The target is Intraflagellar transport 80, from Deuterostomia: MRLKISLLKEPKHQELVSCVGWTNAEELYSCSDDHQIVRWNLLTSETSQIVKLSDDIYPIDLHWFPKSLGTRKQTQAESFVLTSSDGKFHLISKLGRVEKSVEAHCGAVLAGRWNYEGTALVTVGEDGQVKIWSKTGMLRSTLAQQGIPVYSVAWDPDSEKVLYTAGKQLIIKPLQPNAKVLQWKAHDGIILKVDWNSVNDLILSAGEDCKYKVWDSYGRLLYNSQPHEHPITSVAWAPDGELFAVGSFHTLRLCDKTGVS

The starting binder is a nanobody: QVQLQESGGGLVQPGGSLRLSCAASGFIFSLSALNWVRQAPGEGREWVSSISIGSSKTYYADSVKGRFTIARDNVKNTLYLLMDSLKSDDTAVYYCARSFGFSPRDISNYLSWGQGTQVTVSS

The predicted pose of the binder on its target:
Amino acid sequence: MRLKISLLKEPKHQELVSCVGWTNAEELYSCSDDHQIVRWNLLTSETSQIVKLSDDIYPIDLHWFPKSLGTRKQTQAESFVLTSSDGKFHLISKLGRVEKSVEAHCGAVLAGRWNYEGTALVTVGEDGQVKIWSKTGMLRSTLAQQGIPVYSVAWDPDSEKVLYTAGKQLIIKPLQPNAKVLQWKAHDGIILKVDWNSVNDLILSAGEDCKYKVWDSYGRLLYNSQPHEHPITSVAWAPDGELFAVGSFHTLRLCDKTGVS
Amino acid sequence: QVQLQESGGGLVQPGGSLRLSCAASGFIFSLSALNWVRQAPGEGREWVSSISIGSSKTYYADSVKGRFTIARDNVKNTLYLLMDSLKSDDTAVYYCARSFGFSPRDISNYLSWGQGTQVTVSS
Repeated sequence: MRLKISLLKEPKHQELVSCVGWTNAEELYSCSDDHQIVRWNLLTSETSQIVKLSDDIYPIDLHWFPKSLGTRKQTQAESFVLTSSDGKFHLISKLGRVEKSVEAHCGAVLAGRWNYEGTALVTVGEDGQVKIWSKTGMLRSTLAQQGIPVYSVAWDPDSEKVLYTAGKQLIIKPLQPNAKVLQWKAHDGIILKVDWNSVNDLILSAGEDCKYKVWDSYGRLLYNSQPHEHPITSVAWAPDGELFAVGSFHTLRLCDKTGVS
Repeated sequence: QVQLQESGGGLVQPGGSLRLSCAASGFIFSLSALNWVRQAPGEGREWVSSISIGSSKTYYADSVKGRFTIARDNVKNTLYLLMDSLKSDDTAVYYCARSFGFSPRDISNYLSWGQGTQVTVSS
């Protein structure tokens, strides 16, 4: 399947867009330095402003708390984590109320991700640390300390391992202290974004070499894109693992799970 | 291709002001730490100022603190250095540079450098 979306019909952000995320297969959220969170309906191309953030929050990354499974009633995501450039992350309600703010890193908090069960949060930052937090924002451990910024992080499907970036390398480190660490050179430039889908168990990576790549959970390369015109700033799996989105400056592209667009 | 291009240098009187600019391309500007470094004639490169990812932290060498201001415009991919109260000791070629780490004074690990712009402070 091939889709090309280069421009939005009606811009809703006055400043640079800093983060995007899926809420479901048909909706995206975005945030920017204009302190707004905007919902995008992919079927209708309609947009709506959900939240106006306070002026002192400078968002870098956003991740919704996972929806409850089991009994089928409306169990919409009620909160999200928002990471900011000042070294904090914020636990924010759906309506934009800051429930908790945590001083997490020295320098910018570059990414934050809830595990699939919603039992833990991992954050990474400019200070090179990978930290694990409880769902209420209490520090559990510092999983790793790199000598360079860690730009992106993801949980494996079983919430037992953490995938994170280290320059041109990807690292998969288990929470278990003595378990095997997997590490490999994945790109020819700085890796900016990763995603690990819990349904298909596949890994996306992308960065400043203007490529995106698909890997299995053992770090074996499954797809290597042709170089794009600009560095790739965002990749994200659709929740069902059948598609993923690739974002570059002013462009958005949809690809199937094999990397073919 | 990573490119950093400085401009805005020139000749000024002591006590004068200049605004340097650095146009950047070929990398994600908003996710990079950025720096100014200068080199006086016959001397090594001296760190001047740095700005963190997201612009939340700025750092200055003691010799310029209170006189120089670093700023960035992530929409225009441009780094700035506003220099006030210039002294003859500020005469140098000024470089903008991209860094990877959180150690602004260690210029040996910088990833990319511009070609520099000359600043001359003399009466």

The site consists mostly of target loops, with strands contributing residues such as Leu110, Leu192 and Thr233. In the starting nanobody, Ile28 of CDR1 rests against target Leu192, Pro231 and Thr233, and Ile53 of CDR2 against Ala108, Leu110 and Glu126. From CDR3, Arg98 forms a salt bridge with target Glu208, Phe100 covers Ile148, Pro149 and Ile190, and Phe102 meets Cys106 and Glu126.

Numbering runs sequentially along each chain, without an antibody scheme, and every mutation is in the binder. All structures and outcomes here are computed predictions, not measurements.

## Round 1: Position 100

Phe100Leu, in CDR3, scores above the starting design and becomes the running best. The leucine stays against target Ile148 and Ile190 and trades close contact with Pro149 for Tyr151. A smaller aliphatic side chain may settle into this hydrophobic patch more easily than a rigid ring.

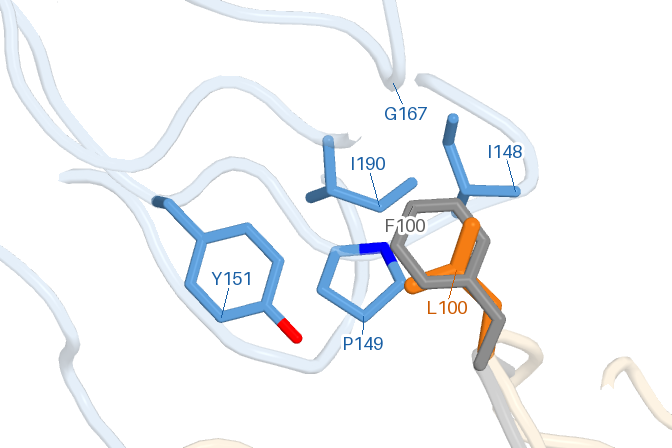
Phe100Leu beside target Ile148, Pro149, Tyr151 and Ile190, with the old side chain gray, the new one orange and the target's residues blue. Throughout, dashed lines are the polar contacts of just the one model drawn; the description keeps to bonds found in a majority of the models.

## Round 2: Position 98

Arg98Pro, in CDR3, is expected to hurt greatly and is dropped. Arginine pairs with target Glu208, whereas the proline variant cannot be placed reliably on the target. Proline both removes the charge and constrains the backbone, and either could matter.

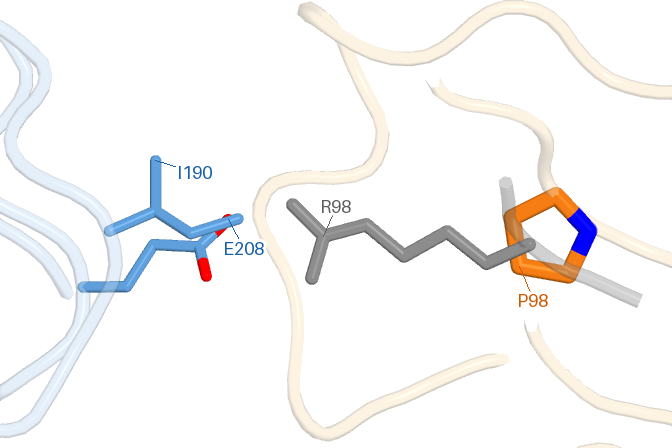
Arg98Pro with target Ile190 and Glu208.

## Round 3: Positions 26, 27 and 98

Gly26Tyr/Phe27Tyr/Arg98Tyr comes out far behind in the prediction, so the running best stands. In CDR1, Gly26 only grazes target Pro231, as Phe27 does Glu208. The variant has no dependable binding geometry. Losing the Arg98 salt bridge is a plausible cause, but cannot be separated from the added bulk in CDR1.

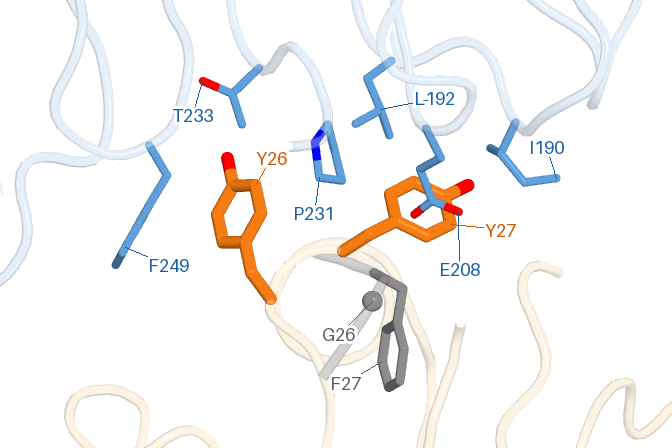
Gly26Tyr/Phe27Tyr, laid onto the earlier design's pose, near target Glu208, Pro231 and Phe249.

## Round 4: Position 28

Ile28Leu, in CDR1, is expected to help and is carried forward. Both isomers lie against target Leu192 and Thr233 and make a backbone hydrogen bond to Glu208, but leucine gives up the packing on Pro231. With no new partner to explain the gain, it may be that moving the branch point outward improves the fit.

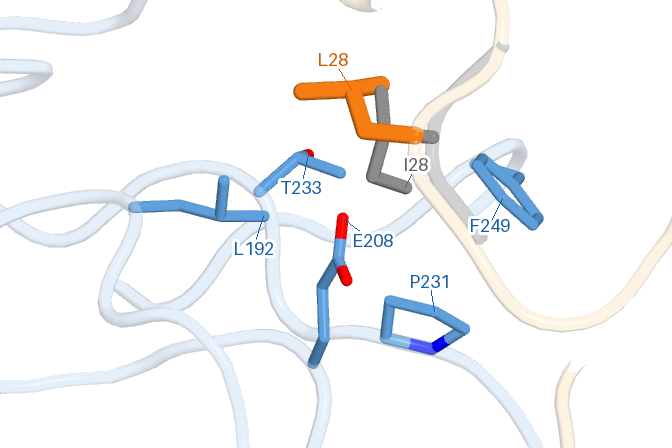
Ile28Leu with target Leu192, Glu208, Pro231 and Thr233.

## Round 5: Positions 27, 31 and 100

With Phe27Asn/Leu31Trp/Leu100Tyr, the design scores far below the running best and is set aside. Phe27 has only glancing contacts, but Leu31 of CDR1 sits on target Ile60 and hydrogen-bonds through its backbone to Tyr151, while Leu100 occupies the patch around Ile190. The variant's placement is uncertain. Large aromatics may crowd surfaces that suit leucine, though no single mutation can be blamed.

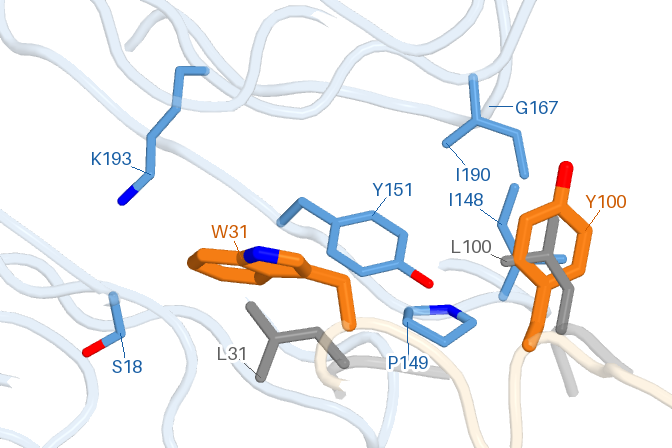
Leu31Trp/Leu100Tyr with target Ser18, Ile148, Tyr151 and Ile190.

## Round 6: Positions 56, 98 and 101

Ser56Asp/Arg98Lys/Gly101Tyr falls far behind in the prediction and is not kept. Beforehand, Ser56 of CDR2 hydrogen-bonds to the backbone of target Ser85, Arg98 pairs with Glu208, and Gly101 of CDR3 skims Gly147 and Pro149. Afterward, no trustworthy complex emerges. Lysine keeps the charge but lacks arginine's forked hydrogen-bonding group; the new aspartate or bulky tyrosine could equally be responsible.

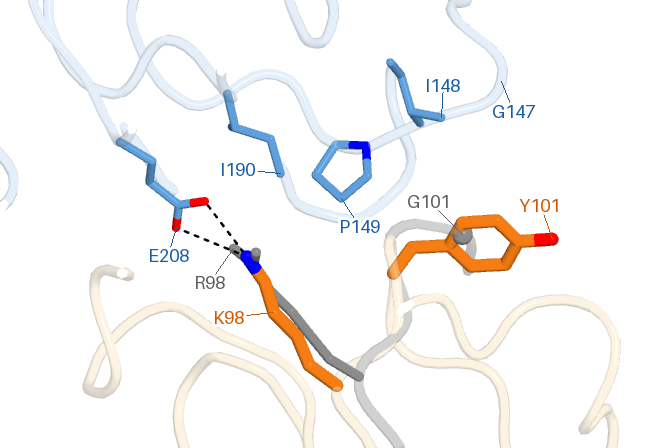
Arg98Lys/Gly101Tyr with target Gly147, Pro149, Ile190 and Glu208.

## Round 7: Positions 28, 52 and 111

Leu28Gly/Ser52Tyr/Leu111Arg is expected to hurt badly, leaving the running best in place. Ser52 of CDR2 and Leu111 of CDR3 merely brush target Glu126 and Ile190, respectively, while Leu28 presses on Leu192 and Thr233. Glycine has no side chain to supply that packing, which may explain why the variant finds no clear position, although the other mutations could contribute.

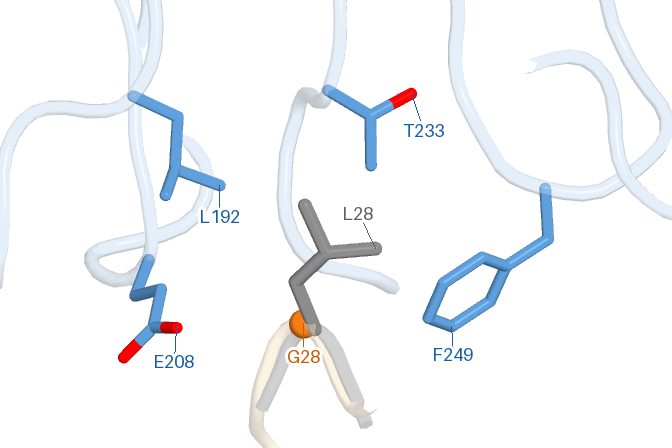
Leu28Gly, laid onto the earlier design's pose, beside target Leu192, Glu208, Thr233 and Phe249.

## Round 8: Positions 30, 52 and 54

Ser30Arg/Ser52Lys/Gly54Ser comes out ahead in the prediction and becomes the running best. In CDR1, Ser30 hardly reaches target Leu16, whereas arginine lies along Leu16 and Ser18 and forms a salt bridge with Asp33. In CDR2, Lys52 and Ser54 turn faint contacts into packing against target Glu126 and Ser85, respectively. Long, basic side chains seem suited to these acidic neighbours, but the gain belongs to the set.

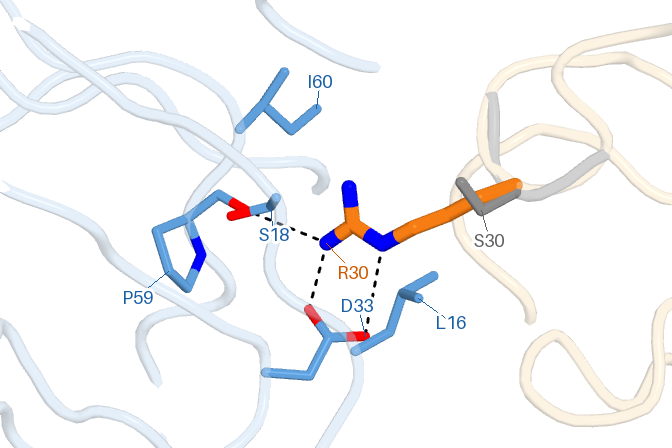
Ser30Arg with target Leu16, Ser18 and Asp33.

## Round 9: Position 30

Arg30Tyr scores below the running best, so arginine stays. The neutral ring cannot form the salt bridge with target Asp33 and retains only a light touch on Ser18. Binder Leu28 also loses its backbone hydrogen bond to Glu208. This isolated mutation suggests that Arg30 contributes in its own right.

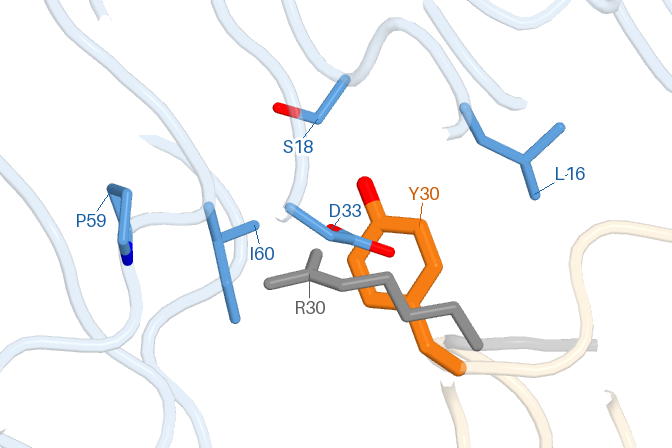
Arg30Tyr with target Leu16, Ser18 and Asp33.

## Round 10: Position 111

Leu111Asp, in CDR3, scores about level with the running best and is not adopted. Leucine's marginal contact with target Ile190 disappears, and aspartate finds no lasting partner. Binder Leu100 also ceases to pack against Ile148 and Pro149, at no evident net cost. Position 111 appears peripheral enough to tolerate a charge.

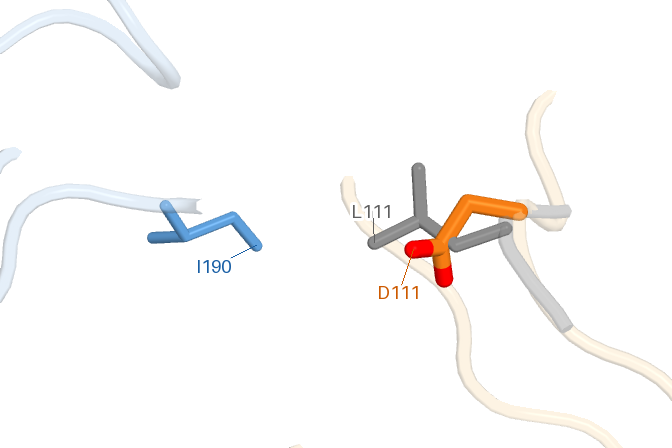
Leu111Asp beside target Ile190.

## Round 11: Position 28

Leu28Lys puts the design far behind in the prediction, and leucine is retained. The packing on target Leu192 and the backbone hydrogen bond to Glu208 give way to loose contacts with Leu16, Val17, Ser18 and Thr233. Binder Arg30 also loses its packing on Leu16. A charged tip seems poorly matched to the nonpolar surface of Leu192.

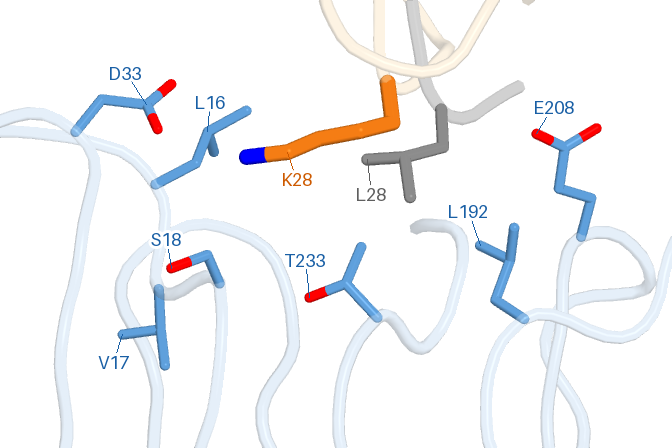
Leu28Lys with target Leu16, Val17, Ser18, Leu192, Glu208 and Thr233.

## Round 12: Positions 27, 30 and 31

Phe27Met/Arg30Met/Leu31Tyr, all in CDR1, scores far below the running best and is discarded. No reliable arrangement of the complex is found. Methionine cannot replace the Arg30 salt bridge with target Asp33, and tyrosine may fit poorly where Leu31 meets Ile60. These seem likelier causes than the change at the lightly engaged Phe27, but the effects are not separated.

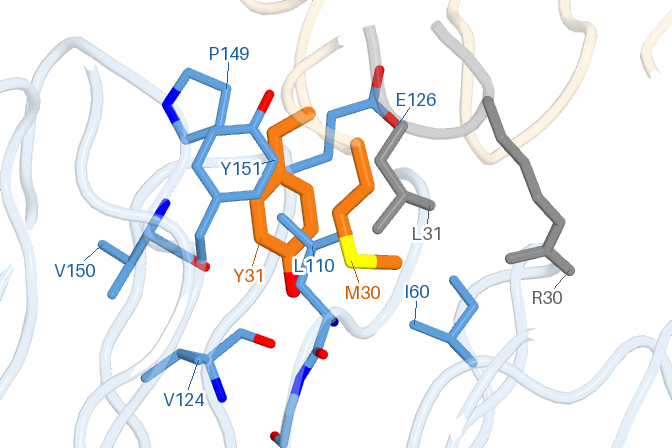
Arg30Met/Leu31Tyr, laid onto the earlier design's pose, with target Ile60, Leu110, Glu126 and Tyr151.

## Round 13: Positions 103, 107 and 111

Ser103Asp/Ile107Met/Leu111Asp, all in CDR3, is expected to help and joins the running best. Positions 103 and 107 have no persistent target contact before or after, and 111 only grazes Ile190 in both designs. Binder Leu28 actually loses its hydrogen bond to Glu208, and Leu100 its packing on Ile148 and Pro149. The contacts do not explain this gain.

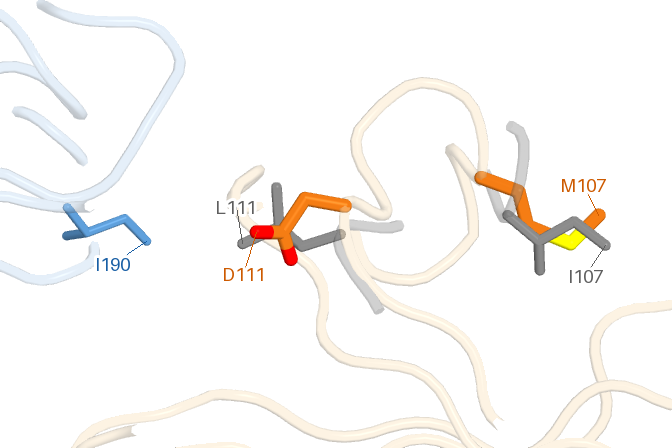
Ile107Met/Leu111Asp with target Ile190.

## Round 14: Position 98

Arg98Trp comes out far behind in the prediction and is rejected. Tryptophan offers bulk but no charge to pair with target Glu208, and the variant has no well-defined placement. That residues as different as proline and tryptophan both fare so poorly points to the lost salt bridge.

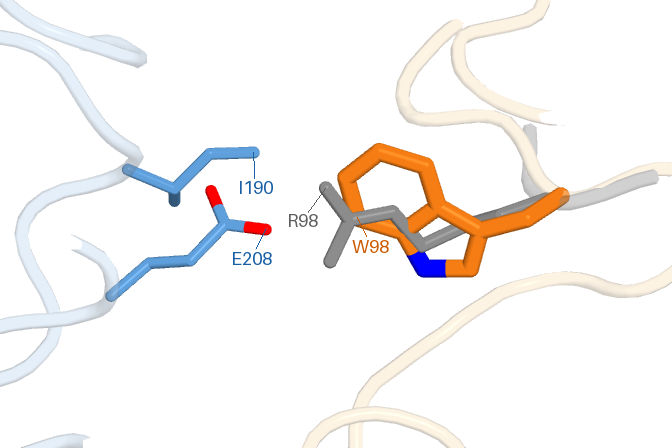
Arg98Trp with target Ile190 and Glu208.

## Round 15: Position 100

Leu100Ile leaves the prediction about unchanged, and the running best keeps leucine. Close packing on target Ile190 is exchanged for lighter contact across Ile148, Pro149 and Ile190. The patch apparently accepts either aliphatic shape.

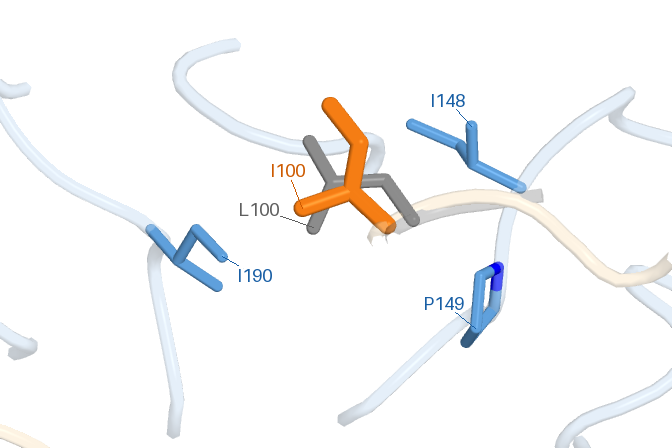
Leu100Ile with target Ile148, Pro149 and Ile190.

## What the predictions favor

The overall best is the design from round 13, which carries Ile28Leu/Ser30Arg/Ser52Lys/Gly54Ser/Phe100Leu/Ser103Asp/Ile107Met/Leu111Asp. It scores far above the start, and its interface is modelled with confidence.

Its sequence is: QVQLQESGGGLVQPGGSLRLSCAASGFLFRLSALNWVRQAPGEGREWVSSIKISSSKTYYADSVKGRFTIARDNVKNTLYLLMDSLKSDDTAVYYCARSLGFDPRDMSNYDSWGQGTQVTVSS

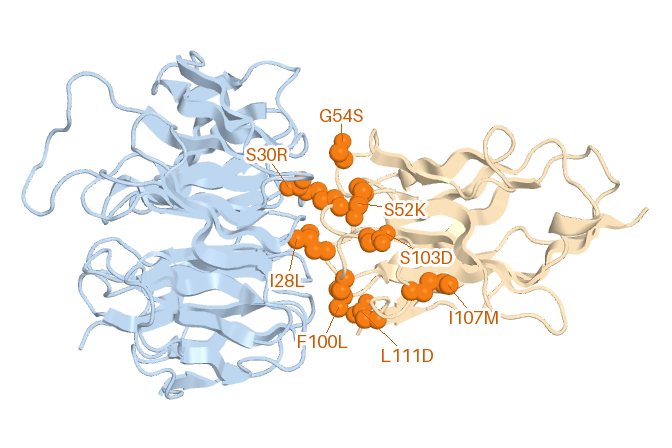
The whole final complex, with the target pale blue, the binder pale orange and the side chains that differ from the start as orange spheres.

The predictions favor a binder that combines salt bridges with medium-sized hydrophobic side chains. Arginine is preferred at binder position 98, facing target Glu208, and at 30, facing Asp33. Leucine suits position 28, against Leu192 and Thr233, and either leucine or isoleucine suits 100, beside Ile190.

Binder Leu31 adds packing on target Ile60 and a backbone hydrogen bond to Tyr151. Lys52, Ile53 and Phe102 gather around target Glu126, and Ser54 meets Ser85, although none of these binder residues is tested alone. At the margin, position 111 accepts aspartate.

The clearest things to avoid are replacing either arginine with an uncharged residue and putting lysine at 28. Glycine at 28 and large aromatics at 31 also warrant caution, though the evidence against them comes only from combined mutations.